# Side-chain substitutions in a minibinder against a Mycobacteriales toxin

The target is a toxin from Mycobacteriales, or possibly one domain of it. Its binding site combines the end of a helix with neighboring strands and loops, and its partner here is a helical minibinder of 74 residues.

Target sequence: MGIKWTQSADKHEVDRADALNAIHNAYYVEDEFDDSRVPGQVKPTLYIGPPLRPGGPLLEVMVNIIPPSDVVIFHVMEAQERNLERMDD

Starting binder: DNEEKLSKIERLLIAHIIMASDYRRNGGKFENEENIEAFKTAIKALSEDELKEFLKNMSKDNLKLFYKFVEAIQ

The predicted pose of the binder on its target:
């Protein structure tokens, strides 16, 4: 499998297909996202995008992109207002 | 066959994610040859029908990026 999912990605019980759709069809992408609670050398990419179901709530997905072939999804949930506000600017 | 199709589609999704990340980080330039080659290989692995399915629900903005990447890899 080319995409890896951590246990923390499953914490909020969002379907993996919905998370992939949110990445695939993202309305907002922020590289080197720093939520001060994610230490390490590699800062993740934040995606905000839709689930598969039309009209469903937007999702936030956080991913470590490790070229050339590794994508590690470690956070998936319904988009929080604080992150949705990033899309306004 | 269904598992192989999903794996090919997933590989293209990964390659597109990585190409888009490089594009955003490099001011719209494509400089990583490994990422370019992975994207090219992933596209070539899909049949025309599989590629149409991959693109079917893609957002307008992501579709524009996809075609920029296709032009870049010629």
């Amino acid at each position: 499998m080319g995409i890896k999912w951590t246990q923390s990605a499953d914490k909020h019980e969002v379907d993996r297909a919905d998370a992939l759709n949110a990445i695939h069809n993202a309305y907002y992408v922020e590289d080197e996202f720093d939520d001060s609670r994610v230490p390490g050398q590699v800062k993740p990419t934040l995606y905000i995008g839709p689930p598969l179901r039309p009209g469903g709530p937007l999702l936030e997905v956080m991913v470590n992109i490790i070229p050339p072939s590794d994508v590690v999804i470690f956070h998936v949930m319904e988009a929080q207002e604080r992150n949705l506000e990033r899309m306004d600017d | 066959d269904n598992e192989e199709k999903l794996s090919k589609i997933e590989r293209l999704l990964i390659a597109h994610i990585i190409m888009a990340s490089d594009y955003r980080r490099n001011g719209g330039k494509f400089e990583n040859e490994e990422n370019i080659e992975a994207f090219k290989t992933a596209i070539k692995a899909l049949s025309e029908d599989e590629l149409k399915e991959f693109l079917k629900n893609m957002s307008k903005d992501n579709l524009k990026l996809f075609y920029k990447f296709v032009e870049a890899i010629q």

At the start, the binder's first helix lies across the target's nonpolar Ile3, Leu20, Ile23 and Ile65, and binder Arg24 forms a salt bridge with target Asp31. Binder Phe54, Asn57 and Asn62 add hydrogen bonds to target His24 and Asn25.

All structures and binding outcomes here are computed, and none has been measured. Each candidate is made from, and compared with, the best design so far, called the reference. Substitutions always refer to the binder.

## 1. E10H, I18R and F54W

With E10H, I18R and F54W, predicted binding is diminished. In the reference, binder Glu10, Ile18 and Phe54 meet target Ile3, Ser69 and His24, respectively. The larger replacements may fit poorly, but the candidate cannot be placed reliably and no single substitution can be blamed. The starting design remains the reference.

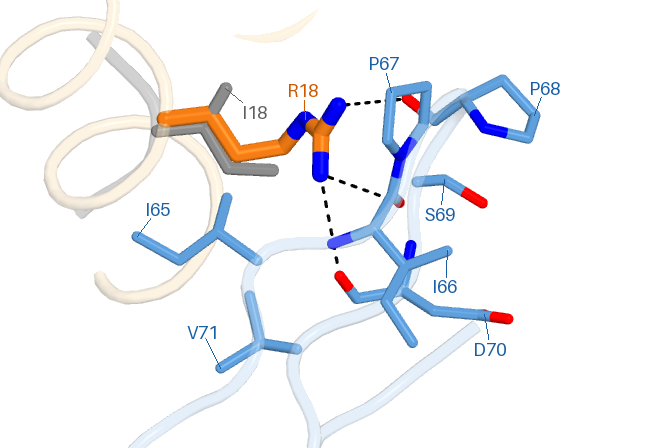
I18R beside target Ile65 through Val71, with the old side chain gray, the new one orange and target residues blue. These views use one predicted model apiece and draw its polar contacts as dashes; some don't hold up in repeat predictions, and the text doesn't count them.

## 2. E10D, I14L, I17M and R24L

The binder with E10D, I14L, I17M and R24L is expected to bind less avidly than the reference and is set aside. Its position on the target is uncertain. Leucine cannot keep the salt bridge to target Asp31, and reshaping binder Ile14 and Ile17 may disturb their fit against target Ile3, Ile23 and Ile65.

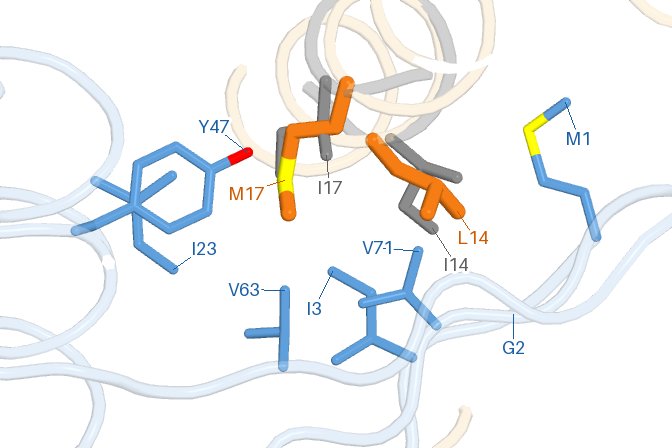
I14L and I17M near target Ile3, Ile23, Tyr47 and Val71.

## 3. N62L

The N62L variant's predicted affinity increases greatly. In helix 4, binder Asn62 hydrogen-bonds to the backbone of target His24, whereas leucine rests against target Asn25 and Ala26. Elsewhere, binder Ile14 gains target Met1 and binder Ile17 gains target Val71, while binder Glu10 leaves target Ile3. The added packing plausibly outweighs the lost hydrogen bond, and this candidate becomes the reference.

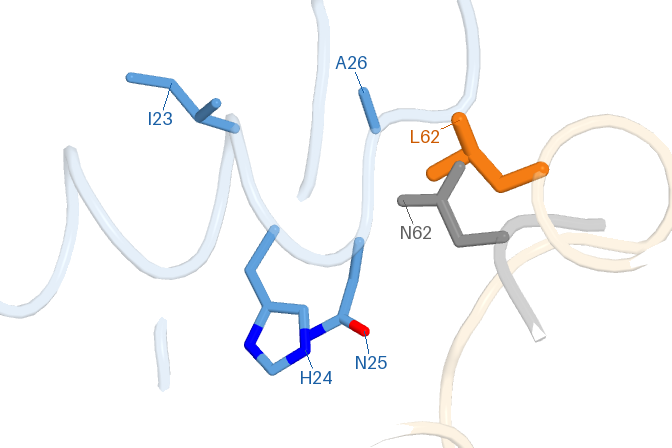
N62L beside target Ile23, His24, Asn25 and Ala26.

## 4. D49K

Here is what D49K does to this binder: it lowers predicted affinity. Neither side chain at this helix 3 position makes a lasting contact with the target, so contacts do not explain the cost of reversing the charge. Binder Asp49 stays.

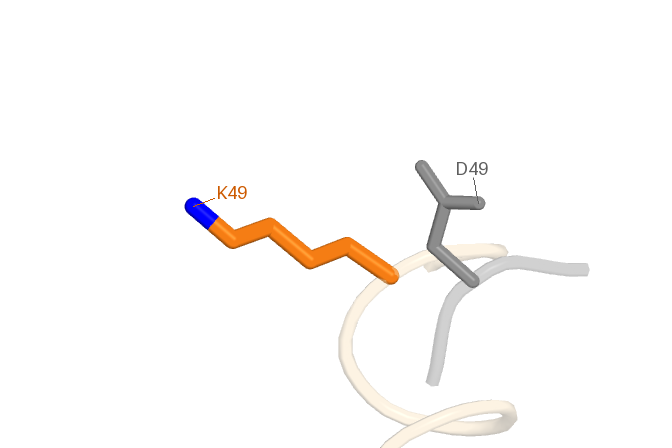
D49K, with no target residue close enough to draw.

## 5. I18V, R25M and L62M

Grafting I18V, R25M and L62M onto the reference greatly loosens its predicted grip. Binder Val18 meets target Pro67 and Pro68 in place of Ser69, and binder Met25 lies along target Asp31 and Glu32. Binder Met62 only grazes the target where leucine sits snugly. That loss may matter, despite new backbone hydrogen bonds to target Asn25, but the three effects cannot be separated. The candidate is dropped.

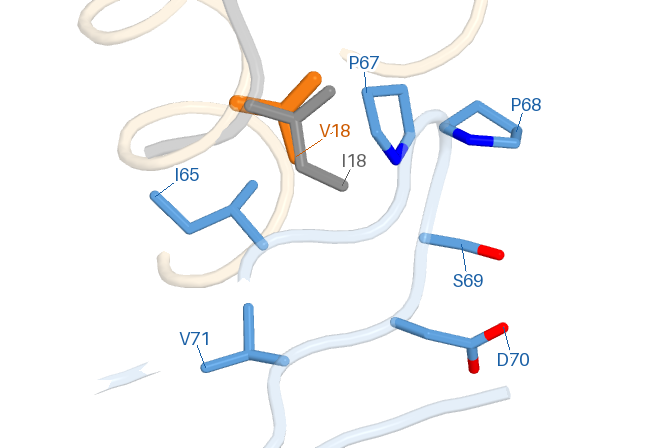
I18V near target Pro67, Pro68 and Ser69.

## 6. R11K

In mutant R11K, predicted binding is diminished. Binder Arg11, in helix 1, brushes target Met1, while the shorter lysine makes no persistent contact. So faint an interaction offers only a tentative explanation. Arginine is retained.

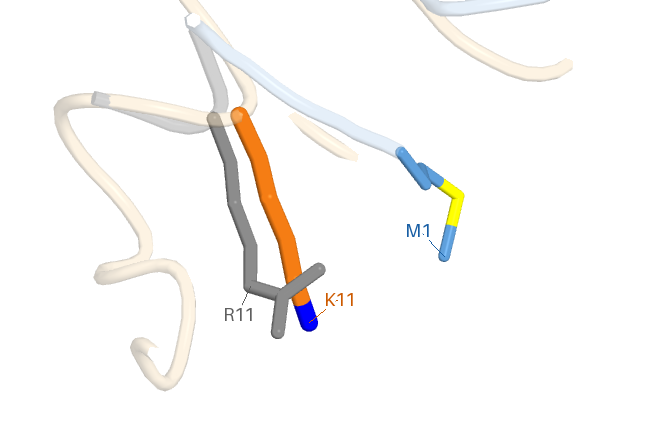
R11K beside target Met1.

## 7. N35S and S59P

The binder with N35S and S59P is expected to bind more avidly than the reference. Binder Ser59, in a loop, scarcely reaches target Ala26, whereas proline nestles against target Asn25 and Tyr27. Its ring offers nonpolar surface and may stiffen the loop. Binder position 35, in helix 2, skims target Pro68 before and after, and binder Leu6 gains target Gly2 and Ile3. Neither substitution is tested alone, and both are carried forward.

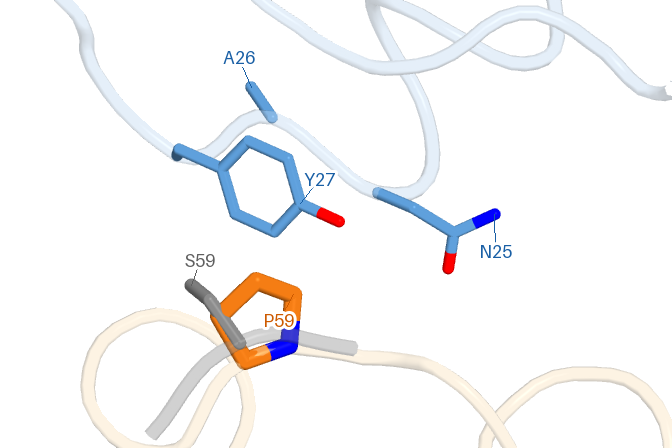
S59P beside target Asn25, Ala26 and Tyr27.

## 8. I18V and N32L

With I18V and N32L, the variant's predicted affinity decreases sharply. Binder Ile18 now spans target Ile65, Pro67, Pro68, Ser69 and Val71, of which the smaller valine keeps Ile65 and Pro68. Binder Leu32, in a loop, settles against target Pro67, but contacts elsewhere with target Val71 and His24 disappear. The pair may shift how the binder sits, and neither is kept.

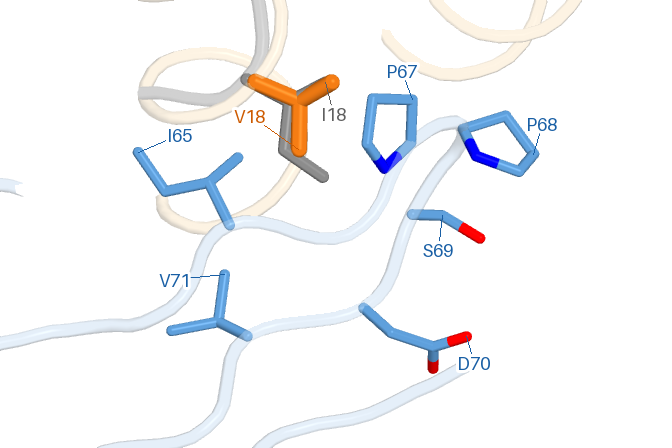
I18V among target Ile65, Pro67, Pro68, Ser69 and Val71.

## 9. D1S and K5D

The effect of D1S and K5D on this binder is to raise predicted affinity. Both lie in its N-terminal loop, without stable target contacts before or after, so the interface offers no clear explanation. Both enter the reference.

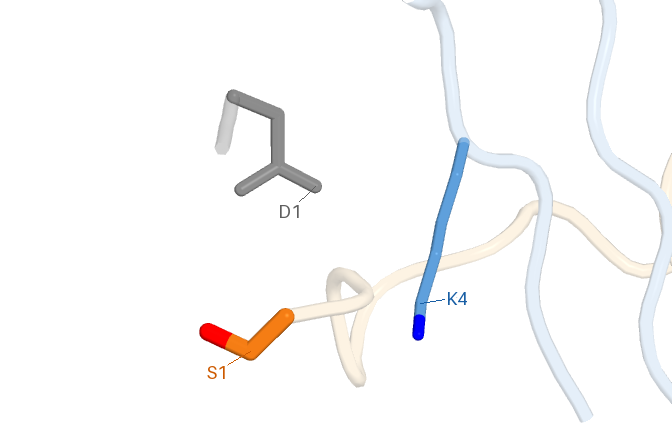
D1S near target Lys4, with the old binder laid onto the new pose.

## 10. N32Y and S35V

Adding N32Y and S35V to the reference leaves its predicted grip about the same. Glancing contacts become fuller ones, with binder Tyr32 against target Pro67 and binder Val35 against target Pro68, while binder Arg11 loses target Met1. Extra coverage of the prolines brings no evident net gain, so the reference stands.

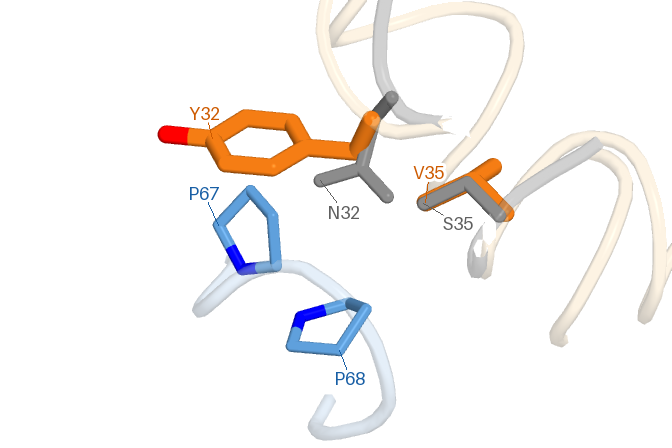
N32Y and S35V beside target Pro67 and Pro68.

## 11. R11K, R25M and L62Q

In the mutant carrying R11K, R25M and L62Q, predicted binding is roughly preserved. Binder Lys11 loses target Met1, binder Met25 replaces a salt bridge to target Glu32 with packing, and binder Gln62 only brushes target Ala26 and Val29. Since R11K alone is unfavorable in candidate 6, either its companions compensate or the newer background tolerates it. Binder Leu62 also appears dispensable in this combination. The reference is unchanged.

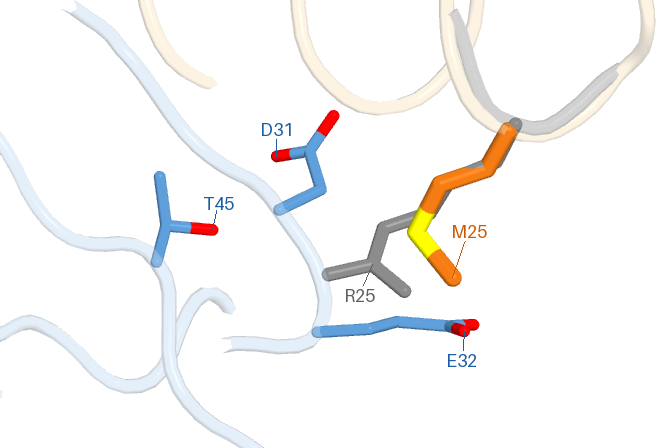
R25M near target Asp31, Glu32 and Thr45.

## 12. F54H

The binder with F54H is expected to bind far less avidly than the reference. Binder Phe54, in helix 3, lies against target His24 and makes a backbone hydrogen bond to it. With histidine, no dependable binding arrangement emerges. Because histidine has the same backbone groups, the loss probably reflects its smaller, more polar ring. Phenylalanine stays.

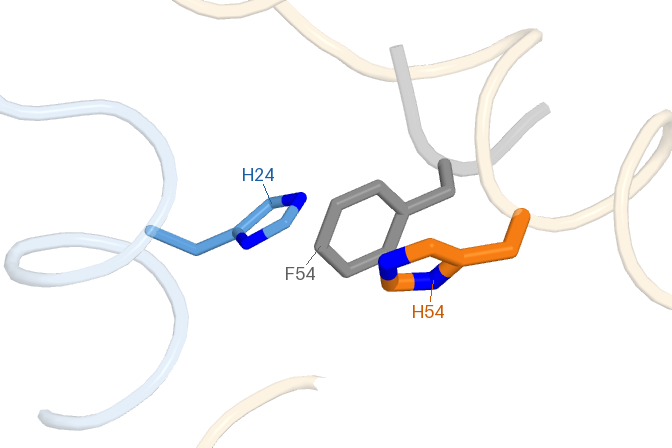
F54H beside target His24.

## 13. L13D and S21V

With L13D and S21V, the variant's predicted affinity decreases steeply, and its placement is unresolved. In the reference, binder Leu13 contacts target His24 and binder Ser21 contacts target Ile65. Burying aspartate in place of leucine generally carries a high desolvation cost, a plausible cause here, although valine may contribute. Both substitutions are discarded.

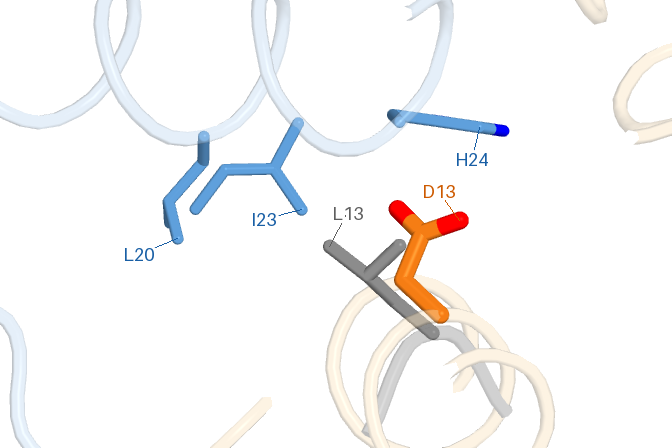
L13D near target Leu20, Ile23 and His24, with the variant laid onto the earlier design's pose.

## 14. I14V, I17V, S21K and R25M

Here is what I14V, I17V, S21K and R25M do together: they raise predicted affinity. Binder Val14 keeps target Met1 and Ile3 and adds Val71, while binder position 17 moves from target Ile23 to Ile65. Binder Lys21 maintains contact with target Ile65, presumably through its methylene chain. Binder Met25 gives up the salt bridge to lie along target Asp31 and Glu32.

Binder Arg24 also gains target Val29, suggesting that helix 1 reseats as a unit. All four substitutions are carried forward, with the credit belonging to the set.

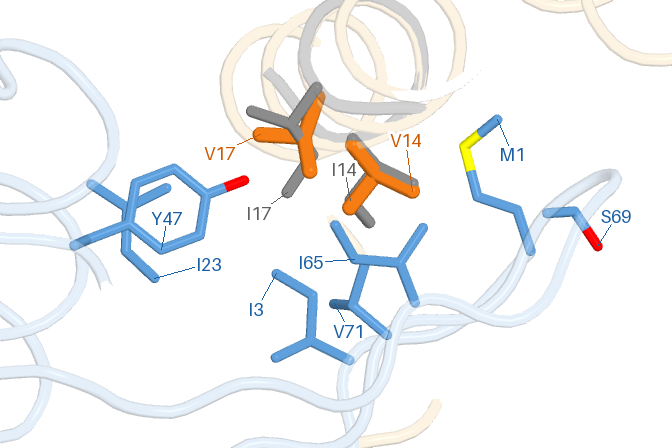
I14V and I17V among target Met1, Ile3, Ile23, Ile65 and Val71.

## 15. E3W and N32L

Grafting E3W and N32L onto the reference leaves its modelled grip essentially unchanged. Binder Glu3 hardly reaches target Ile3, whereas tryptophan leans on target Met1 and shares a backbone hydrogen bond with it. Binder Leu32 again meets target Pro67. These gains may be offset as binder Leu6 and Arg11 lose target Met1 and binder Glu10 loses target Ile3. The candidate is not adopted.

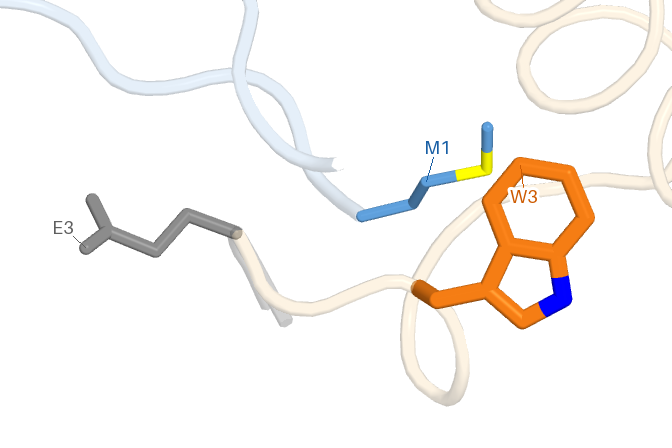
E3W beside target Met1, with the old binder laid onto the new pose.

## 16. I9S, I18V and F69T

With I9S, I18V and F69T, predicted binding is enhanced. Binder position 9 gains a faint contact with target His24, while binder position 69 remains without a steady partner. Binder Val18 retains isoleucine's contacts with target Ile65, Pro67, Pro68 and Ser69. Binder Glu10 and Val14 gain target Leu20 and Ser69, respectively, and binder Ser35 hydrogen-bonds to the backbone of target Pro68.

I18V accompanies large predicted losses in candidates 5 and 8, so its effect may depend on its surroundings, or its companions may decide the outcome. All three substitutions join the reference.

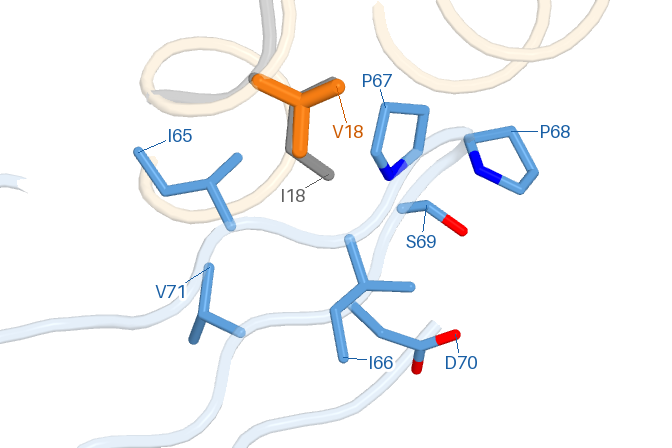
I18V beside target Ile65, Pro67, Pro68 and Ser69.

## 17. V18M

The binder with V18M is expected to bind about as avidly as the reference. Methionine trades target Pro67 for Asp70, and the contacts just gained by binder Glu10, Val14 and Ser35 disappear. Those contacts therefore seem nonessential, and the position appears to accept more than one nonpolar shape. Valine stays.

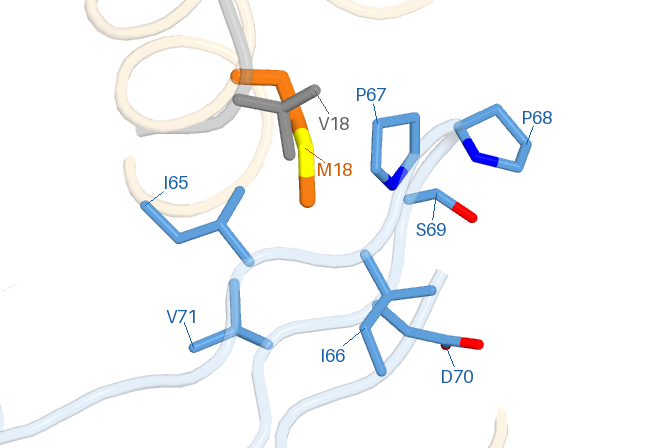
V18M near target Ile65, Pro68, Ser69 and Asp70.

## The resulting design

Candidate 16 is the best overall, with predicted binding far stronger than at the start. It carries D1S, K5D, I9S, I14V, I17V, I18V, S21K, R25M, N35S, S59P, N62L and F69T, and its interface is modelled with confidence.

Final binder: SNEEDLSKSERLLVAHVVMAKDYRMNGGKFENEESIEAFKTAIKALSEDELKEFLKNMPKDLLKLFYKTVEAIQ

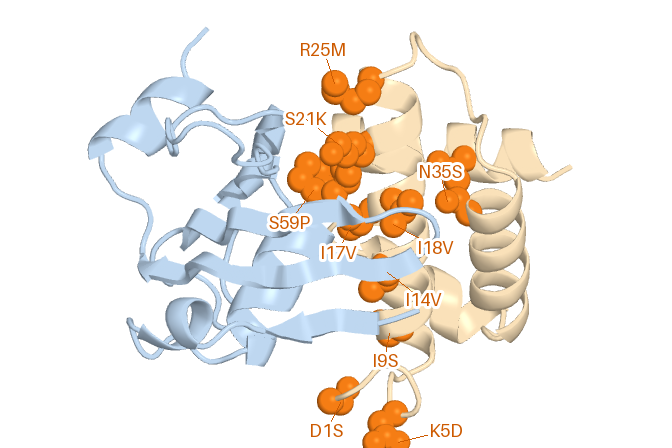
The final complex, with the target pale blue, the binder pale orange and side chains that differ from the start as orange spheres.

## What this target wants from a binder

The predictions favor a nonpolar face on helix 1. Binder Leu13 covers target Leu20 and His24, while compact valines at binder positions 14, 17 and 18 together cover target Ile3, Ile65, Pro67 through Ser69, and Val71. Longer side chains suit the far end, where binder Lys21 meets target Ile65, binder Arg24 pairs with target Asp31, and binder Met25 lies along target Asp31 and Glu32.

Around target His24, Asn25 and Tyr27, they favor the binder's nonpolar Phe54, Met58, Pro59 and Leu62. Single substitutions support phenylalanine over histidine at binder position 54 and leucine over asparagine at 62, whereas most other preferences rest on combinations.

The predictions argue against lysine alone at binder position 11 or 49 and, less directly, against charge at 13 or 18. Bulkier side chains at binder positions 3, 32 and 35 add contacts but bring no predicted benefit in the combinations tried.